Engineer: The target is an NADPH-dependent FMN reductase family protein from Clostridium.

Target sequence: MRNILIIVDGNNDDARLKEEIVNEIRNYFKKDYNTDFIYLDKMNLKGCLGCFKCWTKTPGECIIKDDNEIKNRLFIEADYVIFVSKISYGMYSASFKVALDRIIPNISPFFKIINGEMHHRKRYNKDFKILTIGYSSNLLIDEKKTFEEIVKRNMINLHSKKNGVLVLESFNDLGKRIFNELESFCEVN

Starting minibinder: MSKFELFLKKLKIAIKLLKKAIKAFKKRIEQAKENGEDLKEVVKKHAKNFGEVTKHHFALRLG

This is the structural model for those sequences.
């Protein structure tokens, strides 16, 4: 049985659009999956200190003890991860960026060269398969382009070879767009 | 590439992203004016949200 982790930002703007997106995801994975939902507005998550002690003093563990520990365990255990974030000025929402930074303990401090650039090595022998869903009911085209660029760079940092980004600007065809993206991402044939 | 060169590259990307975010912020304020919204409340809300979003993105943690 495949493990699915959905991480949902704590933003309350566009709450109806977010709720419908989450409902469509829940319906898609209701059978034959072990599904965990993390709602960032219900977590006690402190911001990353930038100390990188999770690479040196306590390898693989953040010195800050809060709800991040279960989030990072579920992230490692997941076969598929789905990020759901409001697009805020072309970027992740604040709550989502906090959660992303707290993933640092799960990646290696050592570097390797990927596509002619230095990148962190994997700490775990695993390809993180990550679909990012960005939503905004009042989205600017430049915000969409910026968000897609940020997601692409973040997937490199997270060592996600199998990844995707879906930007949802309205309720139009929402269920169909989400279904088709999940079909493609999960490779259901 | 040295650690310093990598830091400079990340910083240049962050500055480019900030410029794009400022442009988006300004456009949302202009939209509120055109829609006849309460500009004082709209600016207060967006300034707070913009500050929170950019604060975490410019921490240069994971990128």
């Amino acid at each position: 049985m495949r493990n699915i982790l959905i991480i949902v930002d704590g933003n309350n703007d566009d709450a109806r659009l977010k709720e419908e997106i989450v409902n469509e995801i829940r319906n898609y994975f209701k059978k034959d999956y072990n599904t965990d939902f993390i709602y960032l507005d219900k977590m006690n998550l402190k911001g990353c200190l930038g100390c990188f002690k999770c690479w040196t003093k306590t390898p693989g563990e953040c010195i800050i003890k809060d709800d991040n520990e279960i989030k990072n365990r579920l992230f490692i255990e997941a076969d598929y991860v789905i990020f759901v974030s409001k697009i805020s000025y072309g970027m992740y929402s604040a709550s989502f960026k906090v959660a992303l930074d707290r993933i640092i303990p799960n990646i290696s401090p050592f570097f390797k060269i990927i596509n002619g650039e230095m990148h962190h090595r994997k700490r775990y022998n695993k390809d993180f398969k990550i679909l990012t869903i960005g939503y905004s009911s009042n989205l600017l085209i430049d915000e969409k382009k910026t968000f897609e660029e940020i997601v692409k760079r973040n997937m490199i940092n997270l060592h996600s070879k199998k990844n995707g980004v879906l930007v949802l600007e309205s309720f139009n065809d929402l269920g169909k767009r989400i279904f088709n993206e999940l079909e493609s991402f999960c490779e259901v044939n | 590439m040295s650690k310093f060169e990598l830091f400079l590259k990340k910083l240049k990307i962050a500055i480019k992203l900030l410029k794009k975010a400022i442009k988006a912020f300004k456009k949302r304020i202009e939209q509120a004016k055109e829609n006849g919204e309460d500009l004082k409340e709209v600016v207060k809300k967006h300034a707070k949200n913009f500050g929170e979003v950019t604060k975490h993105h410019f921490a240069l943690r994971l990128g």

Analyst: All structures and binding effects here are computed by a model rather than measured.

Engineer: Binder N49, on helix 2, rests against target Y89. What does N49->K do?

Analyst: Predicted affinity is about the same, so the parent stays. The lysine keeps the Y89 contact and forms a salt bridge with target D13. Such a pair may earn little because both charges must give up some water.

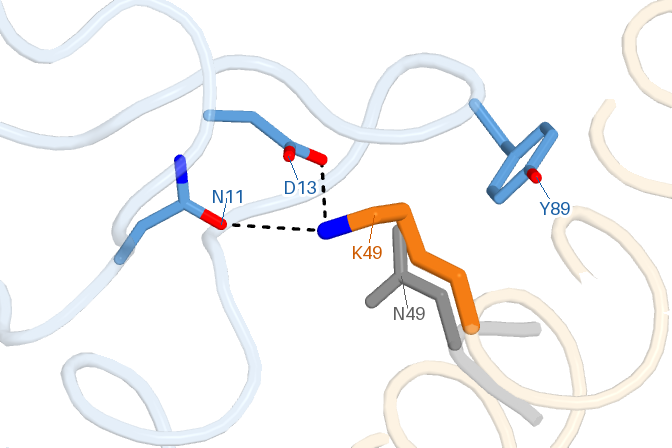
N49->K near target N11, D13 and Y89, with the old side chain gray, the new one orange and target residues blue. Each close-up shows one of several predicted models, with close polar atoms joined by dashes; the text follows the consensus of the predictions, so the two can differ.

Engineer: And L62->F? This binder loop leucine touches target I104, N157 and L158, and its backbone hydrogen-bonds to D101 and N157.

Analyst: The candidate scores level with the parent and is not kept. Phenylalanine gives up those contacts for target F52 and W55, apparently an even trade.

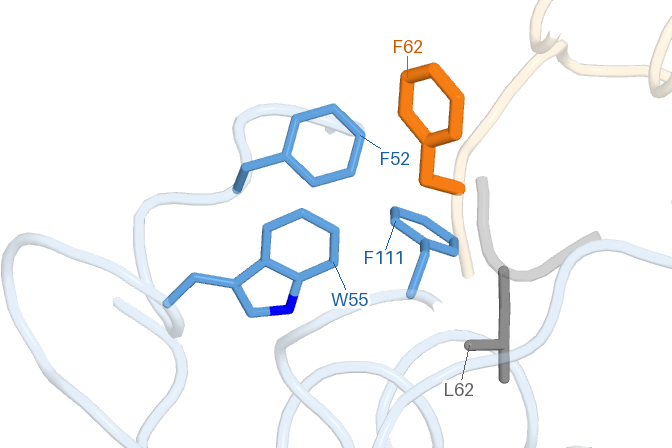
L62->F with target F52, W55 and F111, the old binder overlaid on the new pose.

Engineer: Binder G63 only grazes target K97 and N157. What about G63->N?

Analyst: It is predicted to bind better and becomes the parent. The backbone of N63 hydrogen-bonds to target N157. Asparagine is less flexible than glycine, so it may help hold the chain end in position for that bond.

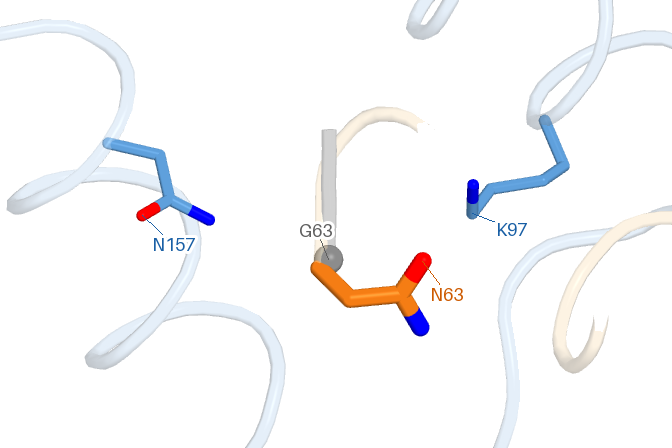
G63->N beside target K97 and N157.

Engineer: How do I13->E and A24->F fare together? On binder helix 1, I13 lies against target R153, and A24 against target Y89 and E143.

Analyst: Predicted affinity increases, and both mutations carry forward. E13 forms a salt bridge with R153, though it nears the like charge of target E117. F24 keeps alanine's partners and adds target G90, L140, D142 and T146. Meanwhile, binder K20 loses its contact with T146, and binder K27 its salt bridge to D142. Either the charge pairing or the broader packing could explain the gain; this candidate cannot separate them.

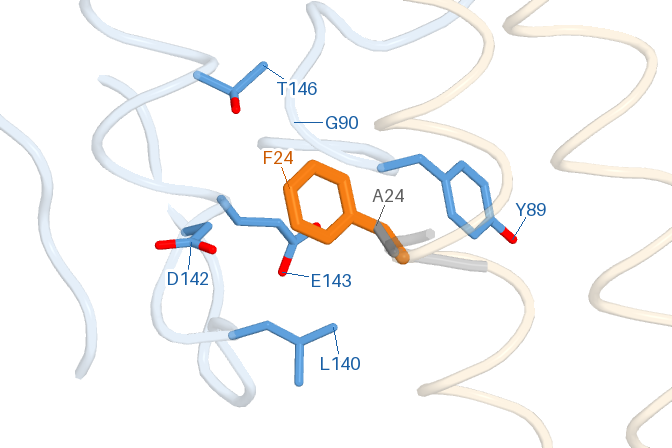
A24->F among target Y89, G90, L140, D142, E143 and T146.

Engineer: What does the reversal E13->I do, removing the charge between target R153 and E117?

Analyst: Predicted binding hardly moves, and the parent keeps E13. Isoleucine again leans on R153, with neither attraction nor repulsion of charge. That points to F24 as the source of the preceding gain.

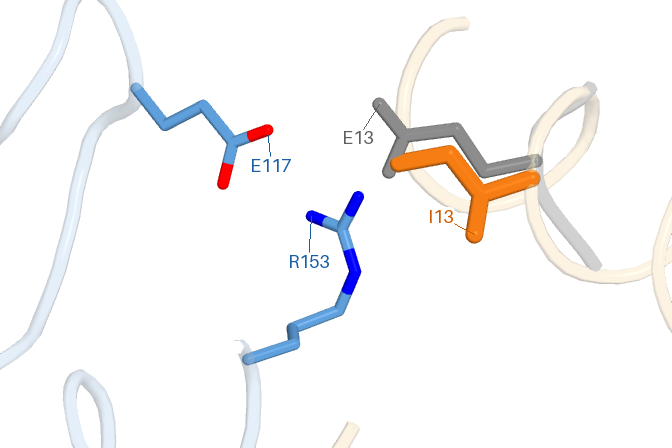
E13->I near target E117 and R153.

Engineer: Take F24->Y with K27->L. Binder F24 covers the target patch around Y89 and T146, and binder K27 touches target L140.

Analyst: The pair scores about even with the parent and is dropped. Tyrosine keeps the ring contacts and hydrogen-bonds to target T146 and the D142 backbone, while leucine still meets L140. The new bonds may merely replace bonds to water.

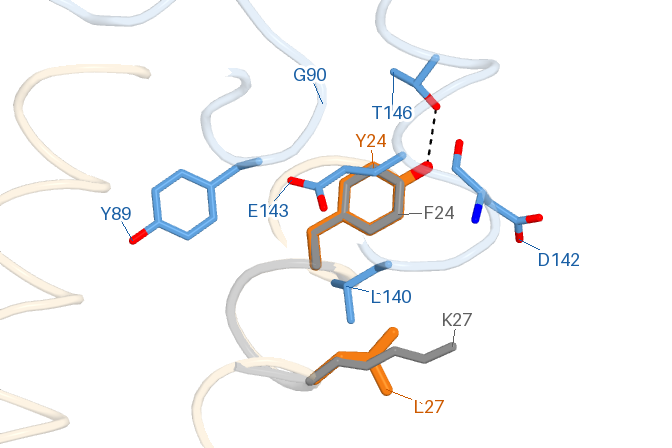
F24->Y and K27->L with target Y89, G90, L140, D142, E143 and T146.

Engineer: Binder R28, on helix 1, touches target N138, hydrogen-bonds to its backbone and forms a salt bridge with target E143. What follows from R28->K?

Analyst: This mutation is predicted to stabilize the complex and joins the parent. Lysine preserves the hydrogen bond and salt bridge, and now lies against target Y89 and L140. Its slimmer side chain probably fits beside those hydrophobic groups while still delivering the charge.

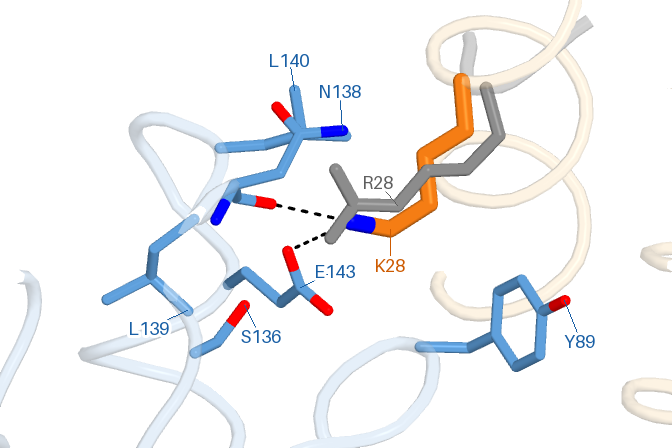
R28->K with target Y89, N138, L140, E143 and their neighbors.

Engineer: What about K3->F, early in binder helix 1, where lysine has no lasting target contact?

Analyst: Predicted affinity is essentially unchanged, so K3 stays. Phenylalanine finds no steady partner either. Distant binder residues L62 and N63 pick up contacts, without evident benefit.

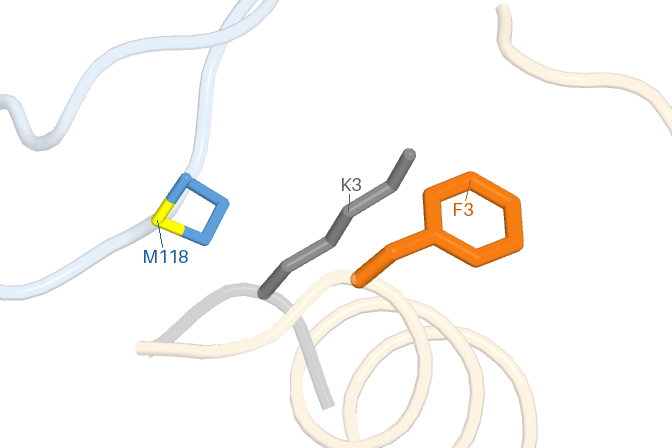
K3->F shown with target M118.

Engineer: In the current parent, binder E13 only brushes target R153. How does E13->I fare here?

Analyst: It scores alongside the parent, and E13 remains. Isoleucine is just as loosely engaged with R153, suggesting a peripheral position.

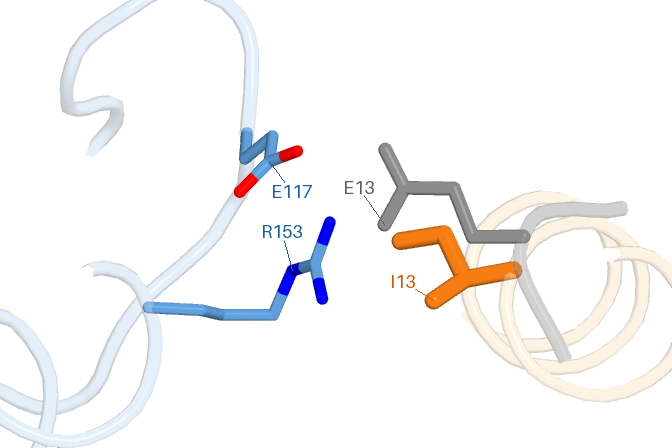
E13->I with target E117 and R153.

Engineer: And F24->A, removing the binder ring that spans target Y89, G90, L140, D142, E143 and T146?

Analyst: The candidate is predicted to bind about as well, and F24 stays. Alanine reaches only Y89 and E143, but binder A21 now touches target M91, and binder K27 regains its salt bridge to D142. These may compensate, or the ring may matter less with K28 present.

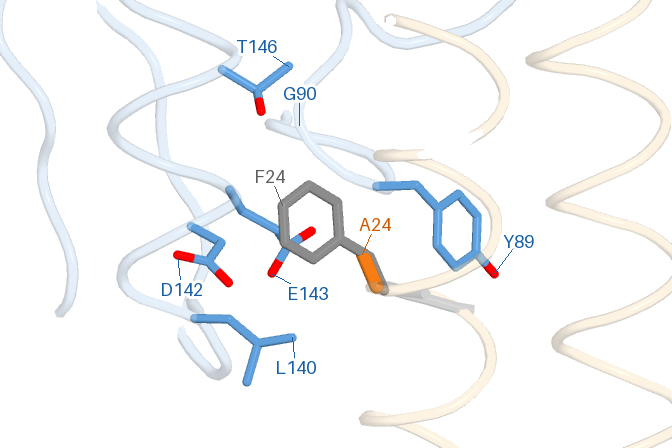
F24->A facing target Y89, G90, L140, D142, E143 and T146.

Engineer: On binder helix 2, N49 contacts target Y89 and E52 skims target A94. What do N49->S and E52->Q do?

Analyst: Together they leave predicted affinity much as it is, and neither is kept. Serine still meets Y89 and glutamine still skims A94, while binder V53 trades A94 for Y89. Both positions seem to tolerate modest polar swaps.

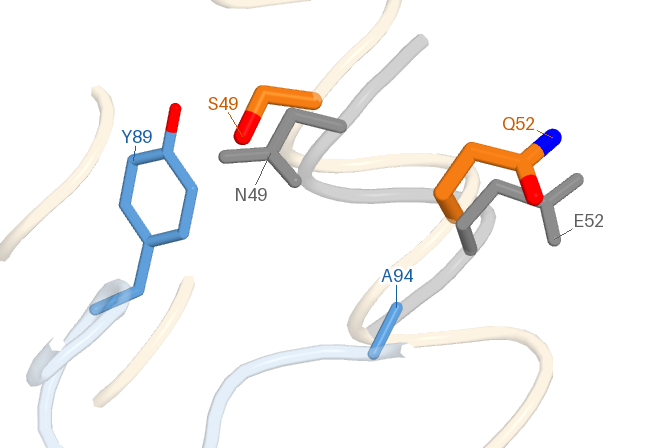
N49->S and E52->Q near target Y89 and A94.

Engineer: What about F24->K? The binder ring sits against target Y89 and L140, and also the acidic D142 and E143.

Analyst: Predicted affinity decreases sharply, and the mutation is discarded. Lysine reaches most of the same residues and hydrogen-bonds to target T146, but forms no salt bridge. Since alanine and tyrosine are tolerated, the likely cost is a partly buried, unpaired charge near binder K27 and K28.

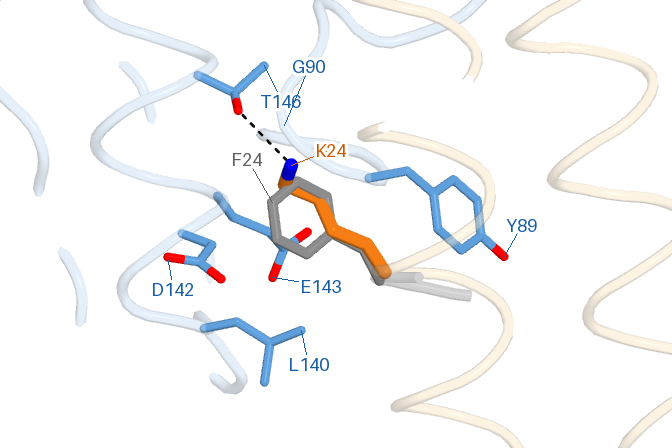
F24->K among target Y89, G90, L140, D142, E143 and T146.

Engineer: Binder H57, on helix 2, nestles against target M91, Y92 and K97 and hydrogen-bonds to the Y92 backbone. How does H57->G compare?

Analyst: It scores far below the parent, so H57 stays. Glycine retains just a faint contact with K97, and binder R61 loses its hydrogen bond to the backbone of target C48. The mutation probably leaves a gap, and glycine may also loosen the helix.

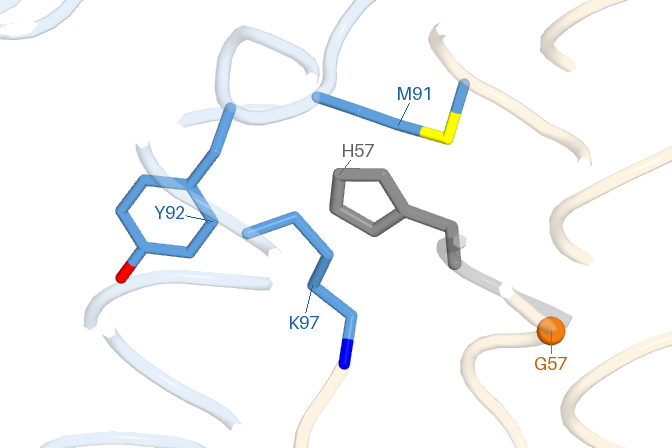
H57->G beside target M91, Y92 and K97.

Engineer: And K28->F? The binder lysine lies along target Y89 and L140, bonds to the N138 backbone and pairs with E143.

Analyst: That candidate is predicted to bind much worse and is rejected. Its placement on the target is too uncertain to read new contacts from. Phenylalanine cannot supply the salt bridge or side-chain hydrogen bond that both lysine and arginine make, which is a plausible cause.

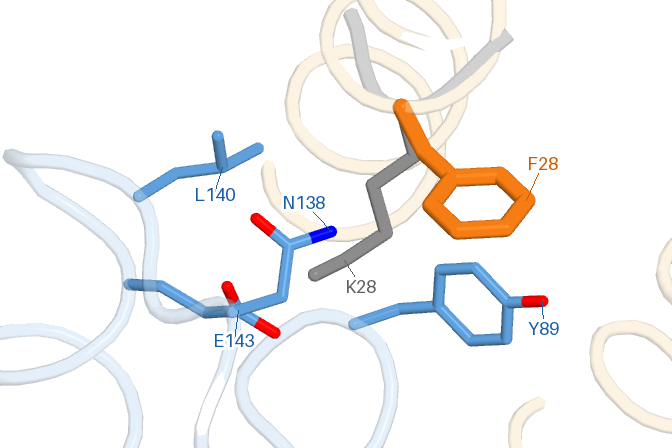
K28->F overlaid on the parent's pose, with target Y89, N138, L140 and E143.

Engineer: Binder Q31, on helix 1, scarcely reaches target N138. What does Q31->M change?

Analyst: Very little in predicted affinity, so Q31 remains. Methionine gains a contact with target L140, perhaps too exposed to add much.

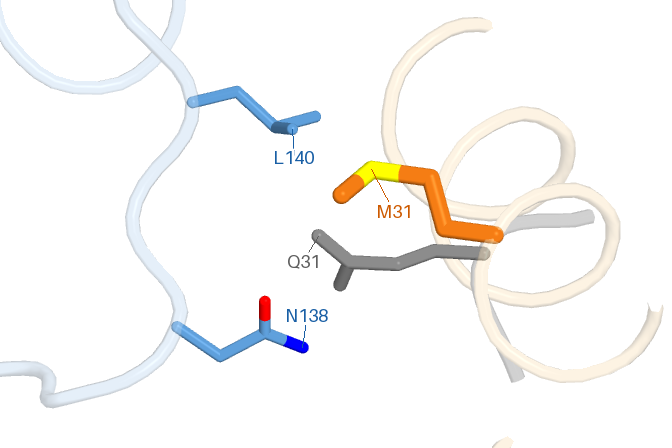
Q31->M near target N138 and L140.

Engineer: Consider S2->H with F50->V. Binder S2, on helix 1, has no steady partner, while F50, on helix 2, presses against target Y89.

Analyst: The pair is predicted to destabilize the complex greatly and is set aside. Histidine finds no lasting contact, and valine still touches Y89. Binder V53 shifts from target A94 to Y89, and binder F58 loses target M91. Lost bulk at position 50 is the likelier cause, though neither mutation is isolated.

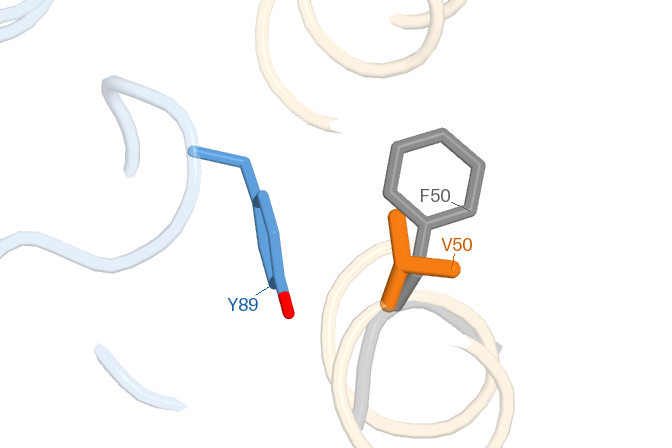
F50->V beside target Y89.

Engineer: What about L17->V with F58->V? Binder L17, on helix 1, touches target M91 and I150, and binder F58, on helix 2, also meets M91.

Analyst: Predicted affinity decreases steeply, and the parent stands. V17 keeps M91 but loses I150, and V58 has no steady target contact. Binder A21 gains M91 and binder L62 gains target F52 and W55, evidently not enough. Valine is shorter and less suited to helices, so both packing and helix stability may suffer; each mutation's share is unknown.

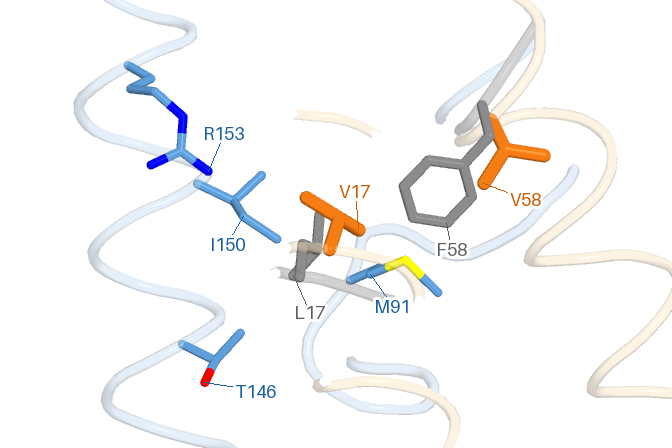
L17->V and F58->V with target M91, T146, I150 and R153.

Engineer: And F50->Y alone, at the binder ring that contacts target Y89?

Analyst: It is predicted to bind worse, so F50 stays. Tyrosine still meets Y89, and binder L62 gains target F52, so the contacts do not explain the loss. Its hydroxyl may be poorly accommodated in a nonpolar spot.

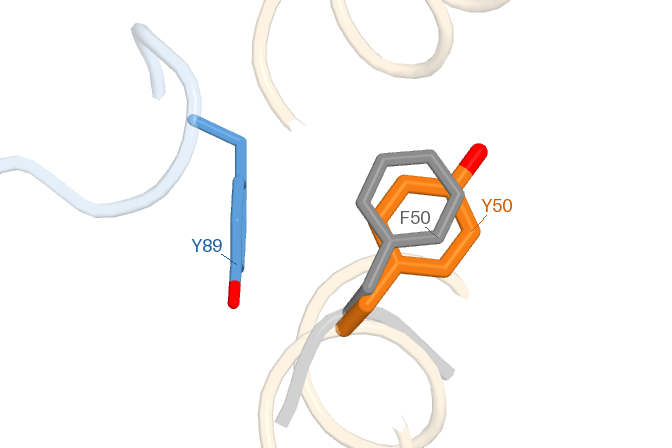
F50->Y beside target Y89.

Engineer: Which design comes out best overall?

Analyst: The one carrying I13->E, A24->F, R28->K and G63->N. It is predicted to bind far better than the start, with a confidently modelled interface.

Final sequence: MSKFELFLKKLKEAIKLLKKAIKFFKKKIEQAKENGEDLKEVVKKHAKNFGEVTKHHFALRLN

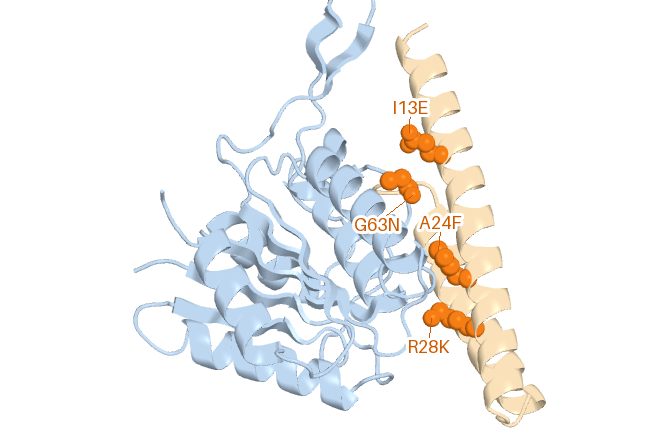
The final complex, with the target pale blue, the binder pale orange and side chains that differ from the start as orange spheres.

Engineer: What does this target want from a binder?

Analyst: The predictions favor large hydrophobic side chains over target Y89, M91 and I150, supplied by binder L17, F50 and F58, although the evidence for L17 and F58 is joint. They favor histidine at binder position 57, which combines packing with a hydrogen bond to the backbone of target Y92. Binder position 28 does best with a positive side chain reaching target E143 and N138, with lysine scoring above arginine. At binder position 63, asparagine is favored over glycine.

Binder position 24 accepts phenylalanine, tyrosine or alanine, and the ring's apparent advantage depends on the surrounding sequence. Binder F25, H46, V53, H56 and R61 also line the modelled interface, but their preferences are untested.

In the binder, the predictions argue against lysine at 24, phenylalanine at 28, glycine at 57, tyrosine at 50 and, with less certainty, shrinking the central hydrophobic residues to valine. Extra contacts at positions 13, 31 or 49 bring no clear predicted gain.